Q: The target is a CENP-V/GFA domain-containing protein from Xylariales fungi, possibly a single domain of it: MSTRTGSCLCGSIKVVIQGAPVSTNICHCTSCQKSTGAAFASLAAFKASEITYTESEPSILKTYDDTSSESGRLVKRKFCGRCGSPVGGSREGFEEFSIVPIGILEGDKSDLKPPVELFHKSKIDWIPTLEGSQLFETLPPTP

The starting binder is a nanobody of 113 residues: EVQLVESGGGVVQPGGSLRLSCVASRINLSNYNIAWYRQTPGNQRDWLATILSNGIAIYADSVKGRFTVSRDNAKNTVYLQMNSLRPEDTALYYCRDLYTGYWGQGTLVTVSS

Predicted complex (target, then binder):
């Protein structure tokens, strides 16, 4: 059984994850750039039932309901109300998963290498793509 | 409109094996991340394994070592090979596209003596 931990920058929010990631990806969309303040987001999905957030005080874990995503789906973005760190989220239609920015996780992350880059149309031009990754202009085509 | 169709379910004795198939129509599965789930009555669907578009497979701890996910792009098919089956593996099994959220119709696996 895999167990990993993480925290926001100030330590007020901690996360414990029991289990393997379900998927991993890089996302270049402008919402991910803004919500992380980075050139892209590096994300891992885990079963929501296997992830636990703890707060050092009540209501410090905040949720922003993002209705502006290019995918058209509601994205609930979790962040620390003290330090602002993005600590997770969920996407409409996929609520059984928690999406975690891997930068808050501790320890070895070799199992989190993303084989997929999403929203390549929005990638900042001087950021290279990962060797061997599969690139999508936005999301994979609908079935 | 059905996009994914599971097959290969059936009745098998404990310790046996089955191979499930997920066949896509109207899309090329080589561009998709496909996951297998199962559901027992009264419970939510439980994630088992994902095969990514590049062929990398990721497994839930509960099935690692017993189940293998693979793809055959020429047949536009994703497989779930289930070995060493136990009565608790009895469930309705689904494949799902992890980007759009579309489900297949499900195929029933029953493990009993």
């Amino acid at each position: 059984m895999s167990t990993r931990t993480g925290s926001c920058l100030c330590g007020s929010i901690k996360v414990v994850i029991q289990g393997a990631p379900v998927s991993t990806n890089i996302c270049h969309c402008t919402s991910c750039q803004k919500s992380t303040g980075a050139a892209f987001a590096s994300l891992a999905a885990f079963k929501a039932s296997e992830i636990t957030y703890t707060e050092s005080e009540p209501s410090i874990l905040k949720t922003y309901d993002d209705t502006s995503s290019e995918s058209g789906r509601l994205v609930k973005r979790k962040f620390c109300g003290r330090c602002g760190s993005p600590v997770g989220g969920s996407r409409e239609g996929f609520e059984e998963f928690s999406i975690v920015p891997i930068g808050i996780l501790e320890g070895d992350k070799s199992d989190l290498k993303p084989p997929v880059e999403l929203f390549h149309k929005s990638k900042i031009d001087w950021i290279p793509t990962l060797e061997g990754s599969q690139l999508f202009e936005t999301l994979p085509p609908t079935p | 409109e059905v996009q994914l169709v599971e097959s290969g379910g059936g009745v098998v004795q404990p310790g046996g094996s089955l191979r499930l198939s997920c066949v896509a129509s109207r899309i090329n599965l080589s561009n998709y991340n496909i996951a297998w789930y199962r559901q027992t009555p009264g419970n939510q669907r439980d994630w088992l394994a994902t095969i990514l578009s590049n062929g990398i497979a990721i497994y839930a701890d509960s099935v690692k070592g017993r189940f293998t996910v693979s793809r055959d792009n020429a047949k536009n098919t994703v497989y779930l090979q289930m070995n060493s089956l136990r009565p608790e593996d009895t469930a309705l099994y689904y494949c799902r596209d992890l980007y759009t959220g579309y489900w297949g119709q499900g195929t029933l696996v029953t493990v009993s003596s």

Which part of the target is involved?

A: The site combines strand residues, including Val22 to Asn25, Arg91, Phe97, Val116, Leu118 and Phe136, with loops and the proline-rich tail from Leu139 to Pro143. Numbering runs sequentially along each chain, without an antibody scheme. Every structure and binding outcome here is computed, not measured.

Q: The first round makes R96L in the binder's CDR3. The starting design has no reliable placement on the target, so Arg96 has no contacts to describe. Is the variant predicted to bind more strongly?

A: No, it appears to bind more weakly. It has no reliable placement either, so contacts cannot explain the difference. The starting sequence remains the working design.

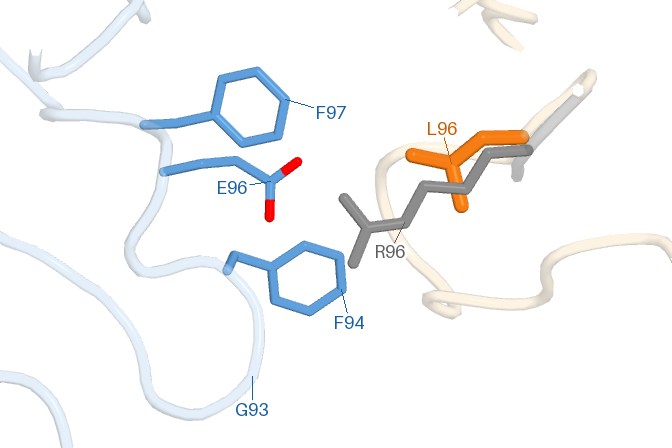
R96L near target Gly93, Phe94, Glu96 and Phe97, with the old side chain gray, the new one orange and target residues blue. In every panel, a dashed line is a polar contact in that particular model; the text goes by what most predictions agree on, which may be fewer bonds.

Q: Round two pairs N31Y in CDR1 with I58S in CDR2, neither old residue having a defined partner. Would you expect this to destabilise the complex?

A: No, the complex is likely stabilised, and the binder now settles into a credible pose. Its Tyr31 rests against target Phe136, while its Ser58 hydrogen-bonds to the backbone of target Pro21. Aromatic packing and a small polar anchor could both help, but their shares cannot be separated. Both enter the working design.

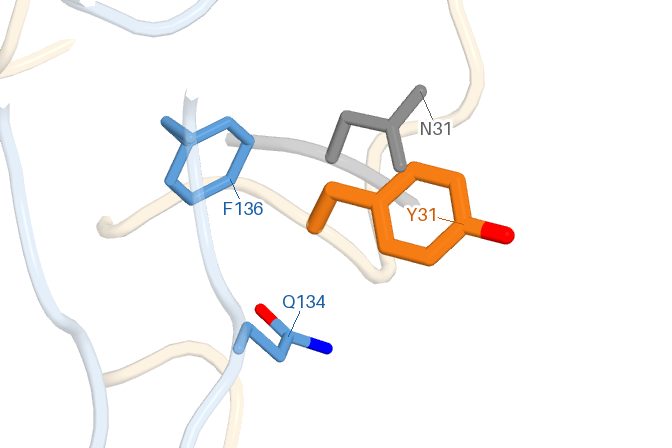
N31Y beside target Gln134 and Phe136.

Q: Assume Y32F and Y99F are introduced. In CDR1, Tyr32 lies against target Pro140 and hydrogen-bonds to the Pro141 backbone. In CDR3, Tyr99 contacts target Val116, Leu118 and Pro140, and its backbone bonds to Arg91. Is binding predicted to drop?

A: Yes, it is predicted to drop sharply, and the pose becomes uncertain. Both rings survive and only their hydroxyls go, which suggests that at least one hydroxyl matters. Both tyrosines stay.

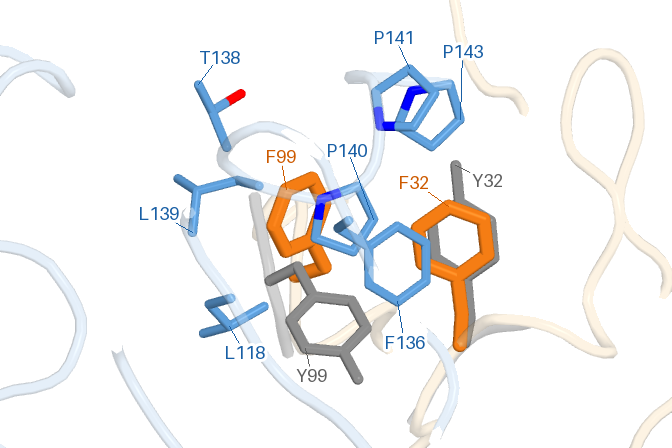
Y32F and Y99F overlaid on the earlier pose, near target Leu118, Phe136 and Leu139 to Pro141.

Q: Next come N54I and S58W in CDR2. Asn54 touches target Pro115, and Ser58 has its bond to the Pro21 backbone. Is this variant predicted to bind more strongly?

A: No, it appears to bind more weakly, with no dependable pose. Two small polar side chains become hydrophobic, and tryptophan may not fit where serine approaches the target's backbone. Either substitution could be responsible, and neither is kept.

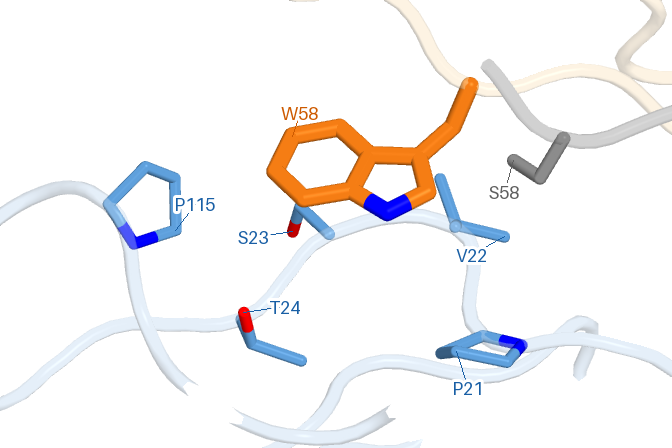
S58W near target Pro21 to Thr24 and Pro115.

Q: CDR1's Asn33 only grazes target Ser23 and Val116. Would you expect N33Y to destabilise the complex?

A: Yes, the complex is likely destabilised. The variant cannot be placed with confidence, so there are no contacts to say why the ring fails to help this design. Asn33 is retained.

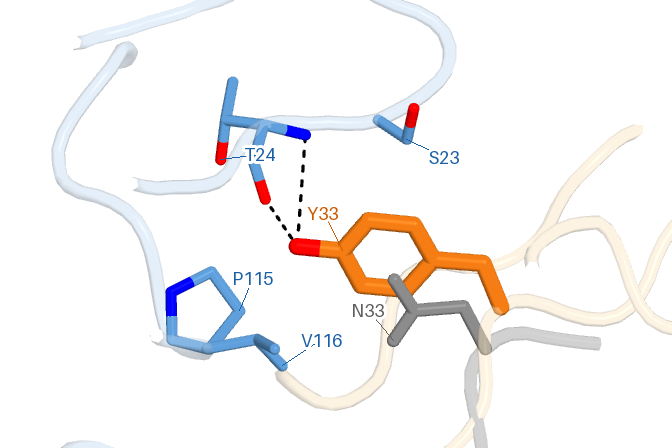
N33Y near target Ser23, Thr24, Pro115 and Val116.

Q: Suppose CDR3 takes Y99V and G101K. Tyr99 sits against target Val116, Leu118 and Pro140, while Gly101 brushes Phe94. Is binding predicted to drop?

A: Yes, a steep drop is predicted, and the pose is lost. Valine probably cannot span the surface that tyrosine covers, and lysine adds bulk and charge near target Arg73 and Arg91. The two effects are entangled, and the pair is discarded.

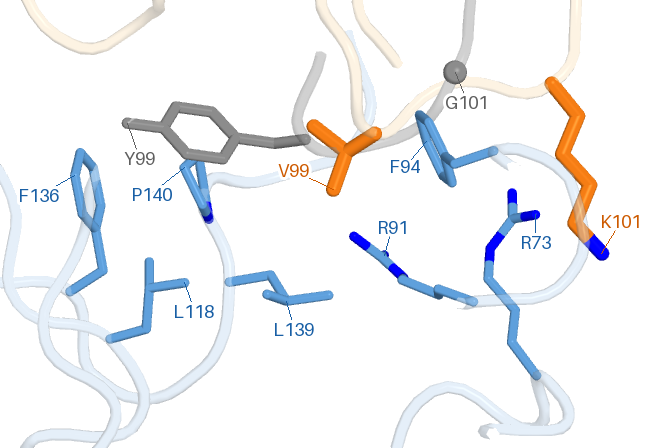
Y99V and G101K overlaid on the earlier pose, near target Arg73, Arg91, Phe94, Leu118 and Pro140.

Q: Round seven combines S53N in CDR2 with D97N in CDR3. Ser53 hydrogen-bonds to target Gln134, and Asp97 scarcely reaches Pro143. Is stronger binding predicted?

A: No, binding appears weaker, and no clear pose emerges. The longer asparagine might spoil the bond to Gln134, or the binder might need Asp97's charge. The working design is unchanged.

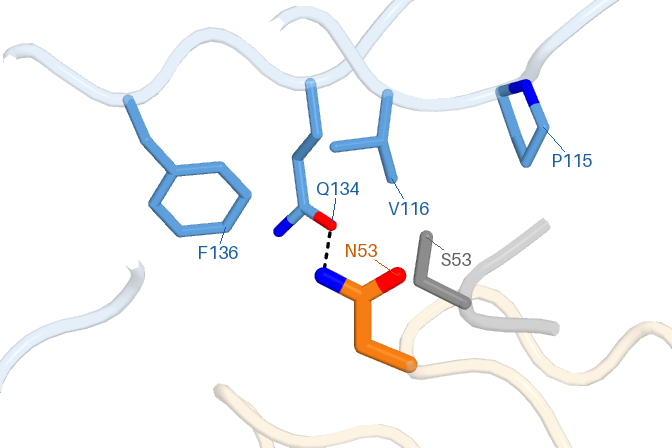
S53N near target Pro115, Val116, Gln134 and Phe136.

Q: Would you expect N54E alone to destabilise the complex, given that the binder's Asn54 leans on target Pro115?

A: Yes, it is likely destabilised, and its arrangement is unresolved. A negative charge may be poorly accommodated beside the nonpolar proline ring, though no modelled contact confirms that. Asn54 stays.

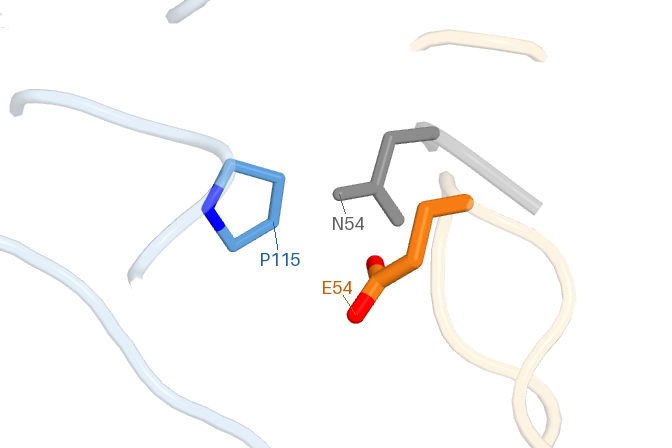
N54E beside target Pro115.

Q: Assume D97M replaces the binder's aspartate, which has just that faint contact with target Pro143. Is binding predicted to drop?

A: Yes, it is predicted to drop, again without a trustworthy pose. So slight a contact does not explain the loss. Asp97 may instead help shape CDR3, and it is kept.

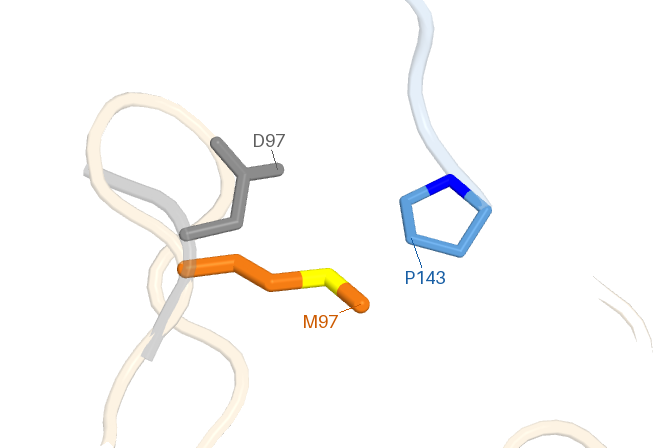
D97M near target Pro143.

Q: CDR3's Thr100 contacts target Thr142 and Pro143, and its backbone hydrogen-bonds to Arg73. Is the T100Y variant predicted to bind more strongly?

A: Yes, it appears to bind far more strongly. Tyr100 keeps the Arg73 bond, lies against target Leu139 and Thr142, and hydrogen-bonds to the Pro140 backbone. The binder's Tyr31 also gains Pro141 and its Ile27 shifts from Pro143 to Thr142, while Tyr99 loses Val116. Tyrosine probably suits this tail because prolines leave backbone carbonyls available beside nonpolar surface. T100Y joins the working design.

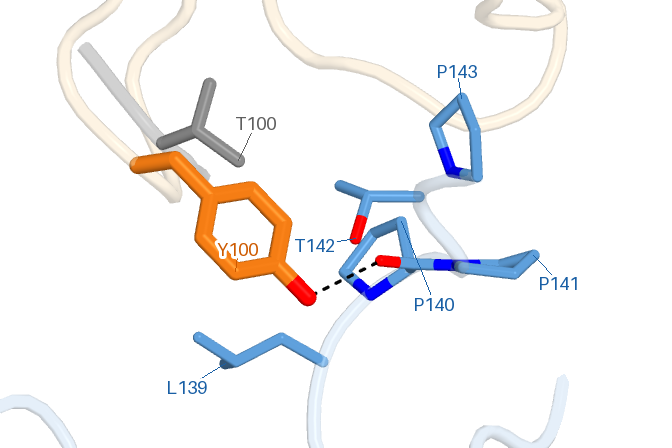
T100Y along target Leu139 to Pro143.

Q: Thr50 in CDR2 rests on target Val22. Would you expect T50Y to destabilise the complex?

A: Yes, it is likely destabilised by a wide margin. Tyr50 still touches Val22 and adds a bond to the target's Pro21 backbone, but the binder's Trp47 loses Val22 and its Ile27 loses Thr142. The large ring seems to displace neighbouring contacts at a cost the new bond cannot repay. Thr50 remains.

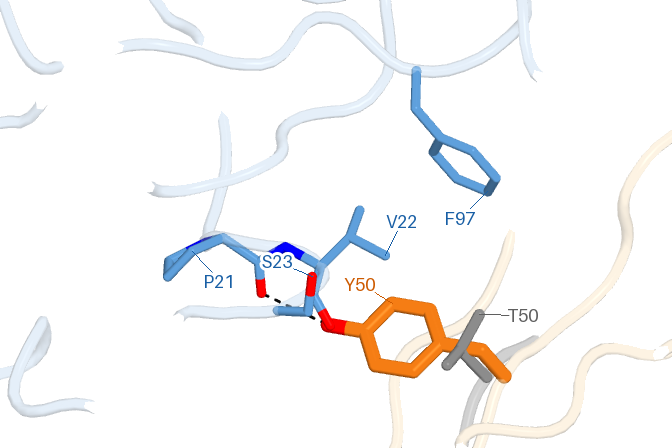
T50Y near target Pro21, Val22, Ser23 and Phe97.

Q: Suppose Y99M is introduced. The binder's Tyr99 now contacts target Leu118 and Pro140, with its backbone bonded to Arg91. Is binding predicted to drop?

A: Yes, a large drop is predicted, although Met99 keeps those partners and adds Leu139. Elsewhere, the binder's Tyr31 loses target Gln134, Ile27 slips from Thr142 to Pro143, and Ser58 gains a bond to the Val22 backbone. These contacts hardly explain such a fall; perhaps a flexible chain cannot replace a rigid ring with a hydroxyl. It is not adopted.

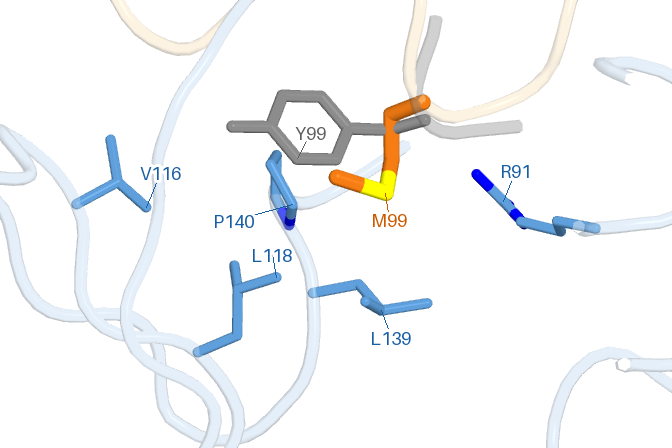
Y99M among target Arg91, Val116, Leu118, Leu139 and Pro140.

Q: With the same tyrosine and the same partners, is Y99L predicted to give stronger binding?

A: No, binding appears much weaker. Leu99 holds target Arg91 and Pro140 but trades Leu118 for Leu139. The binder's Ile27 and Tyr31 change as they do with methionine, and its Asp61 picks up target Met1. Hydrophobicity alone seems insufficient here, so Tyr99 stays.

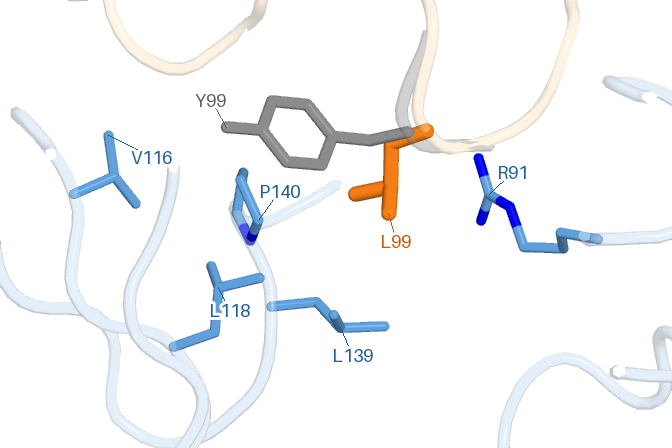
Y99L among target Arg91, Val116, Leu118, Leu139 and Pro140.

Q: Round fourteen makes N33Y in the current working design, where Asn33 just skims target Ser23. Would you expect it to destabilise the complex?

A: No, the complex is likely stabilised. Tyr33 contacts target Ser23, Pro115 and Val116 and hydrogen-bonds to the Thr24 backbone. The binder's Tyr99 gains a bond to Asn25 and Ser58 one to the Pro21 backbone, though Ile27 loses Thr142 and Tyr31 loses Gln134. Only T100Y distinguishes this background from round five, so Tyr100 may steady a pose in which the ring can bridge two target segments. N33Y is carried forward.

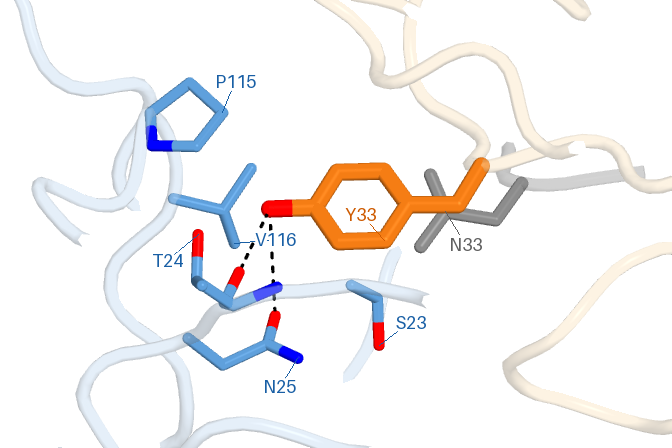
N33Y between target Ser23 to Asn25 and Pro115 to Val116.

Q: Assume L52M is made in CDR2, where Leu52 nestles against target Ser23 and Pro115. Is binding predicted to drop?

A: No, it is predicted to rise. Met52 has the same partners, and the binder's Thr50 loses its packing against Val22, so the contacts offer no clear explanation. An unbranched side chain may simply fit more easily. The working design takes L52M.

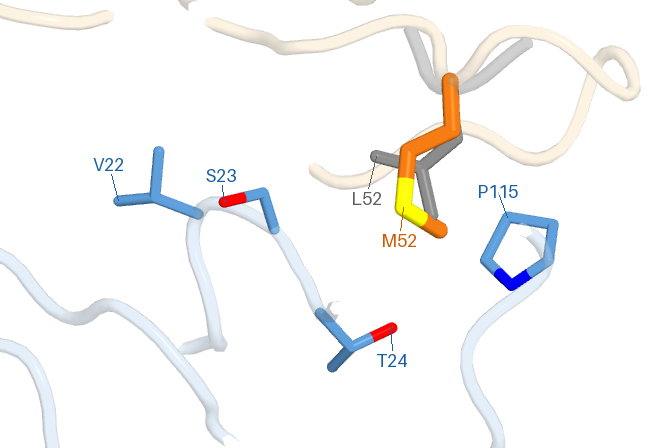
L52M near target Val22, Ser23, Thr24 and Pro115.

Q: CDR1's Arg26 lies against Pro143, the target's last residue. Is R26L predicted to bind more strongly?

A: No, it appears comparable. Leu26 only grazes Pro143, and the binder's Ser58 loses a bond to the Val22 backbone. This peripheral position probably contributes little, and Arg26 is left in place.

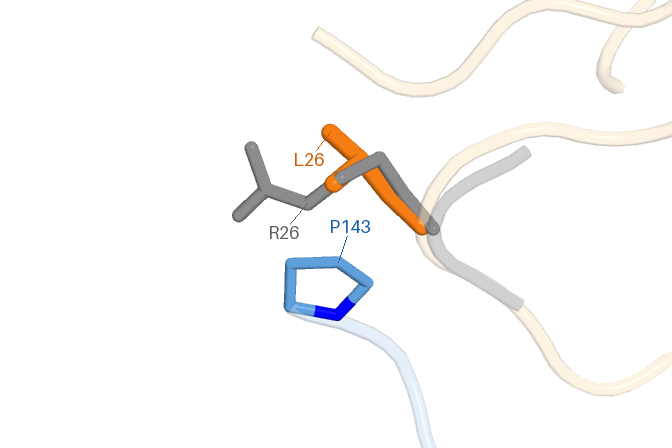
R26L beside target Pro143.

Q: The binder's Asn54 still touches target Pro115. Would you expect N54R to destabilise the complex?

A: No, stability likely stays about the same. Arg54 reaches the target's Gly132 backbone, the binder's Ser53 and Ile56 take up Pro115, and Ile27 gains Pro143. Against that, Ser58 loses its Val22 bond and Leu98 loses target Phe97. Gains and losses seem to cancel, and Asn54 is retained.

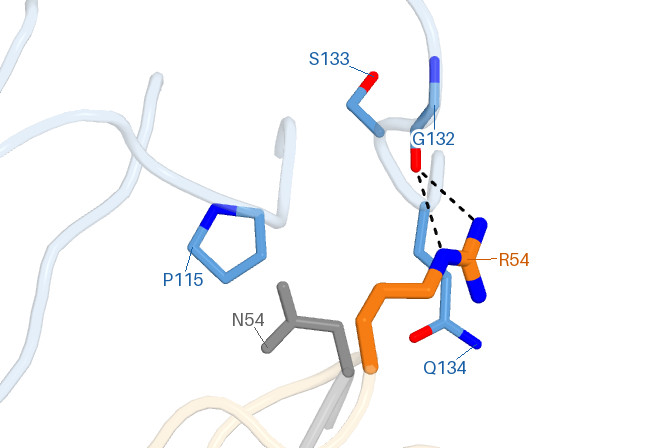
N54R near target Pro115 and Gly132 to Gln134.

Q: Suppose Y99L is made in this background, where Tyr99 bonds to target Asn25 as well as engaging Arg91, Leu118 and Pro140. Is binding predicted to drop?

A: Yes, it is predicted to drop heavily. Leu99 keeps only Arg91 and Pro140. The binder's Tyr33 also loses Asn25 and Tyr102 its bond to Thr142, while Ile27 gains Pro143. Leucine has neither tyrosine's reach nor its hydroxyl, which probably loosens the surrounding contacts too. It is set aside.

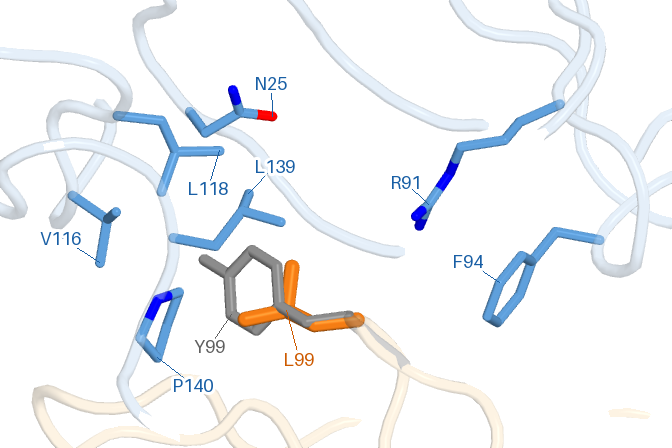
Y99L near target Asn25, Arg91, Leu118, Leu139 and Pro140.

Q: Which design is best overall?

A: The one carrying N31Y, N33Y, L52M, I58S and T100Y. It has a confidently modelled interface and is predicted to bind far better than the start: EVQLVESGGGVVQPGGSLRLSCVASRINLSYYYIAWYRQTPGNQRDWLATIMSNGIASYADSVKGRFTVSRDNAKNTVYLQMNSLRPEDTALYYCRDLYYGYWGQGTLVTVSS

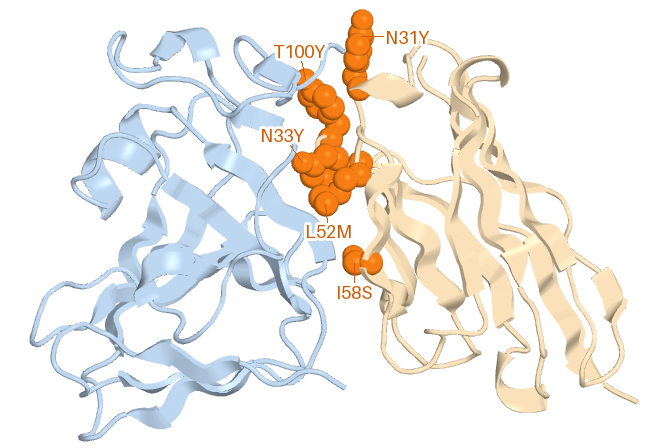
The final complex, with the target pale blue, the binder pale orange and side chains that differ from the start as orange spheres.

Q: What does this target want from a binder?

A: The predictions favor tyrosines that both pack and hydrogen-bond. The binder's Tyr32 and Tyr100 grip the proline-rich tail, Tyr31 covers target Phe136 and Pro141, and Tyr99 links Asn25 to Leu118 and Pro140. Tyr33 bridges target Ser23 to Asn25 with Pro115 and Val116, but is favored only with Tyr100 present.

In CDR2 they favor methionine at 52 and small polar residues at 50, 53 and 58, although the serines are never varied singly. The binder's Arg96 forms a modelled salt bridge with target Glu96, supported by framework Tyr37 and Trp47 against Phe97 and by Asp46 pairing with Lys47. Binder positions 26 and 54 allow some latitude.

The predictions argue against aliphatic replacements for the binder's Tyr99, stripping the hydroxyls from both Tyr32 and Tyr99, a bulky ring at 50, glutamate at 54, and hydrophobic replacements for Arg96 or Asp97.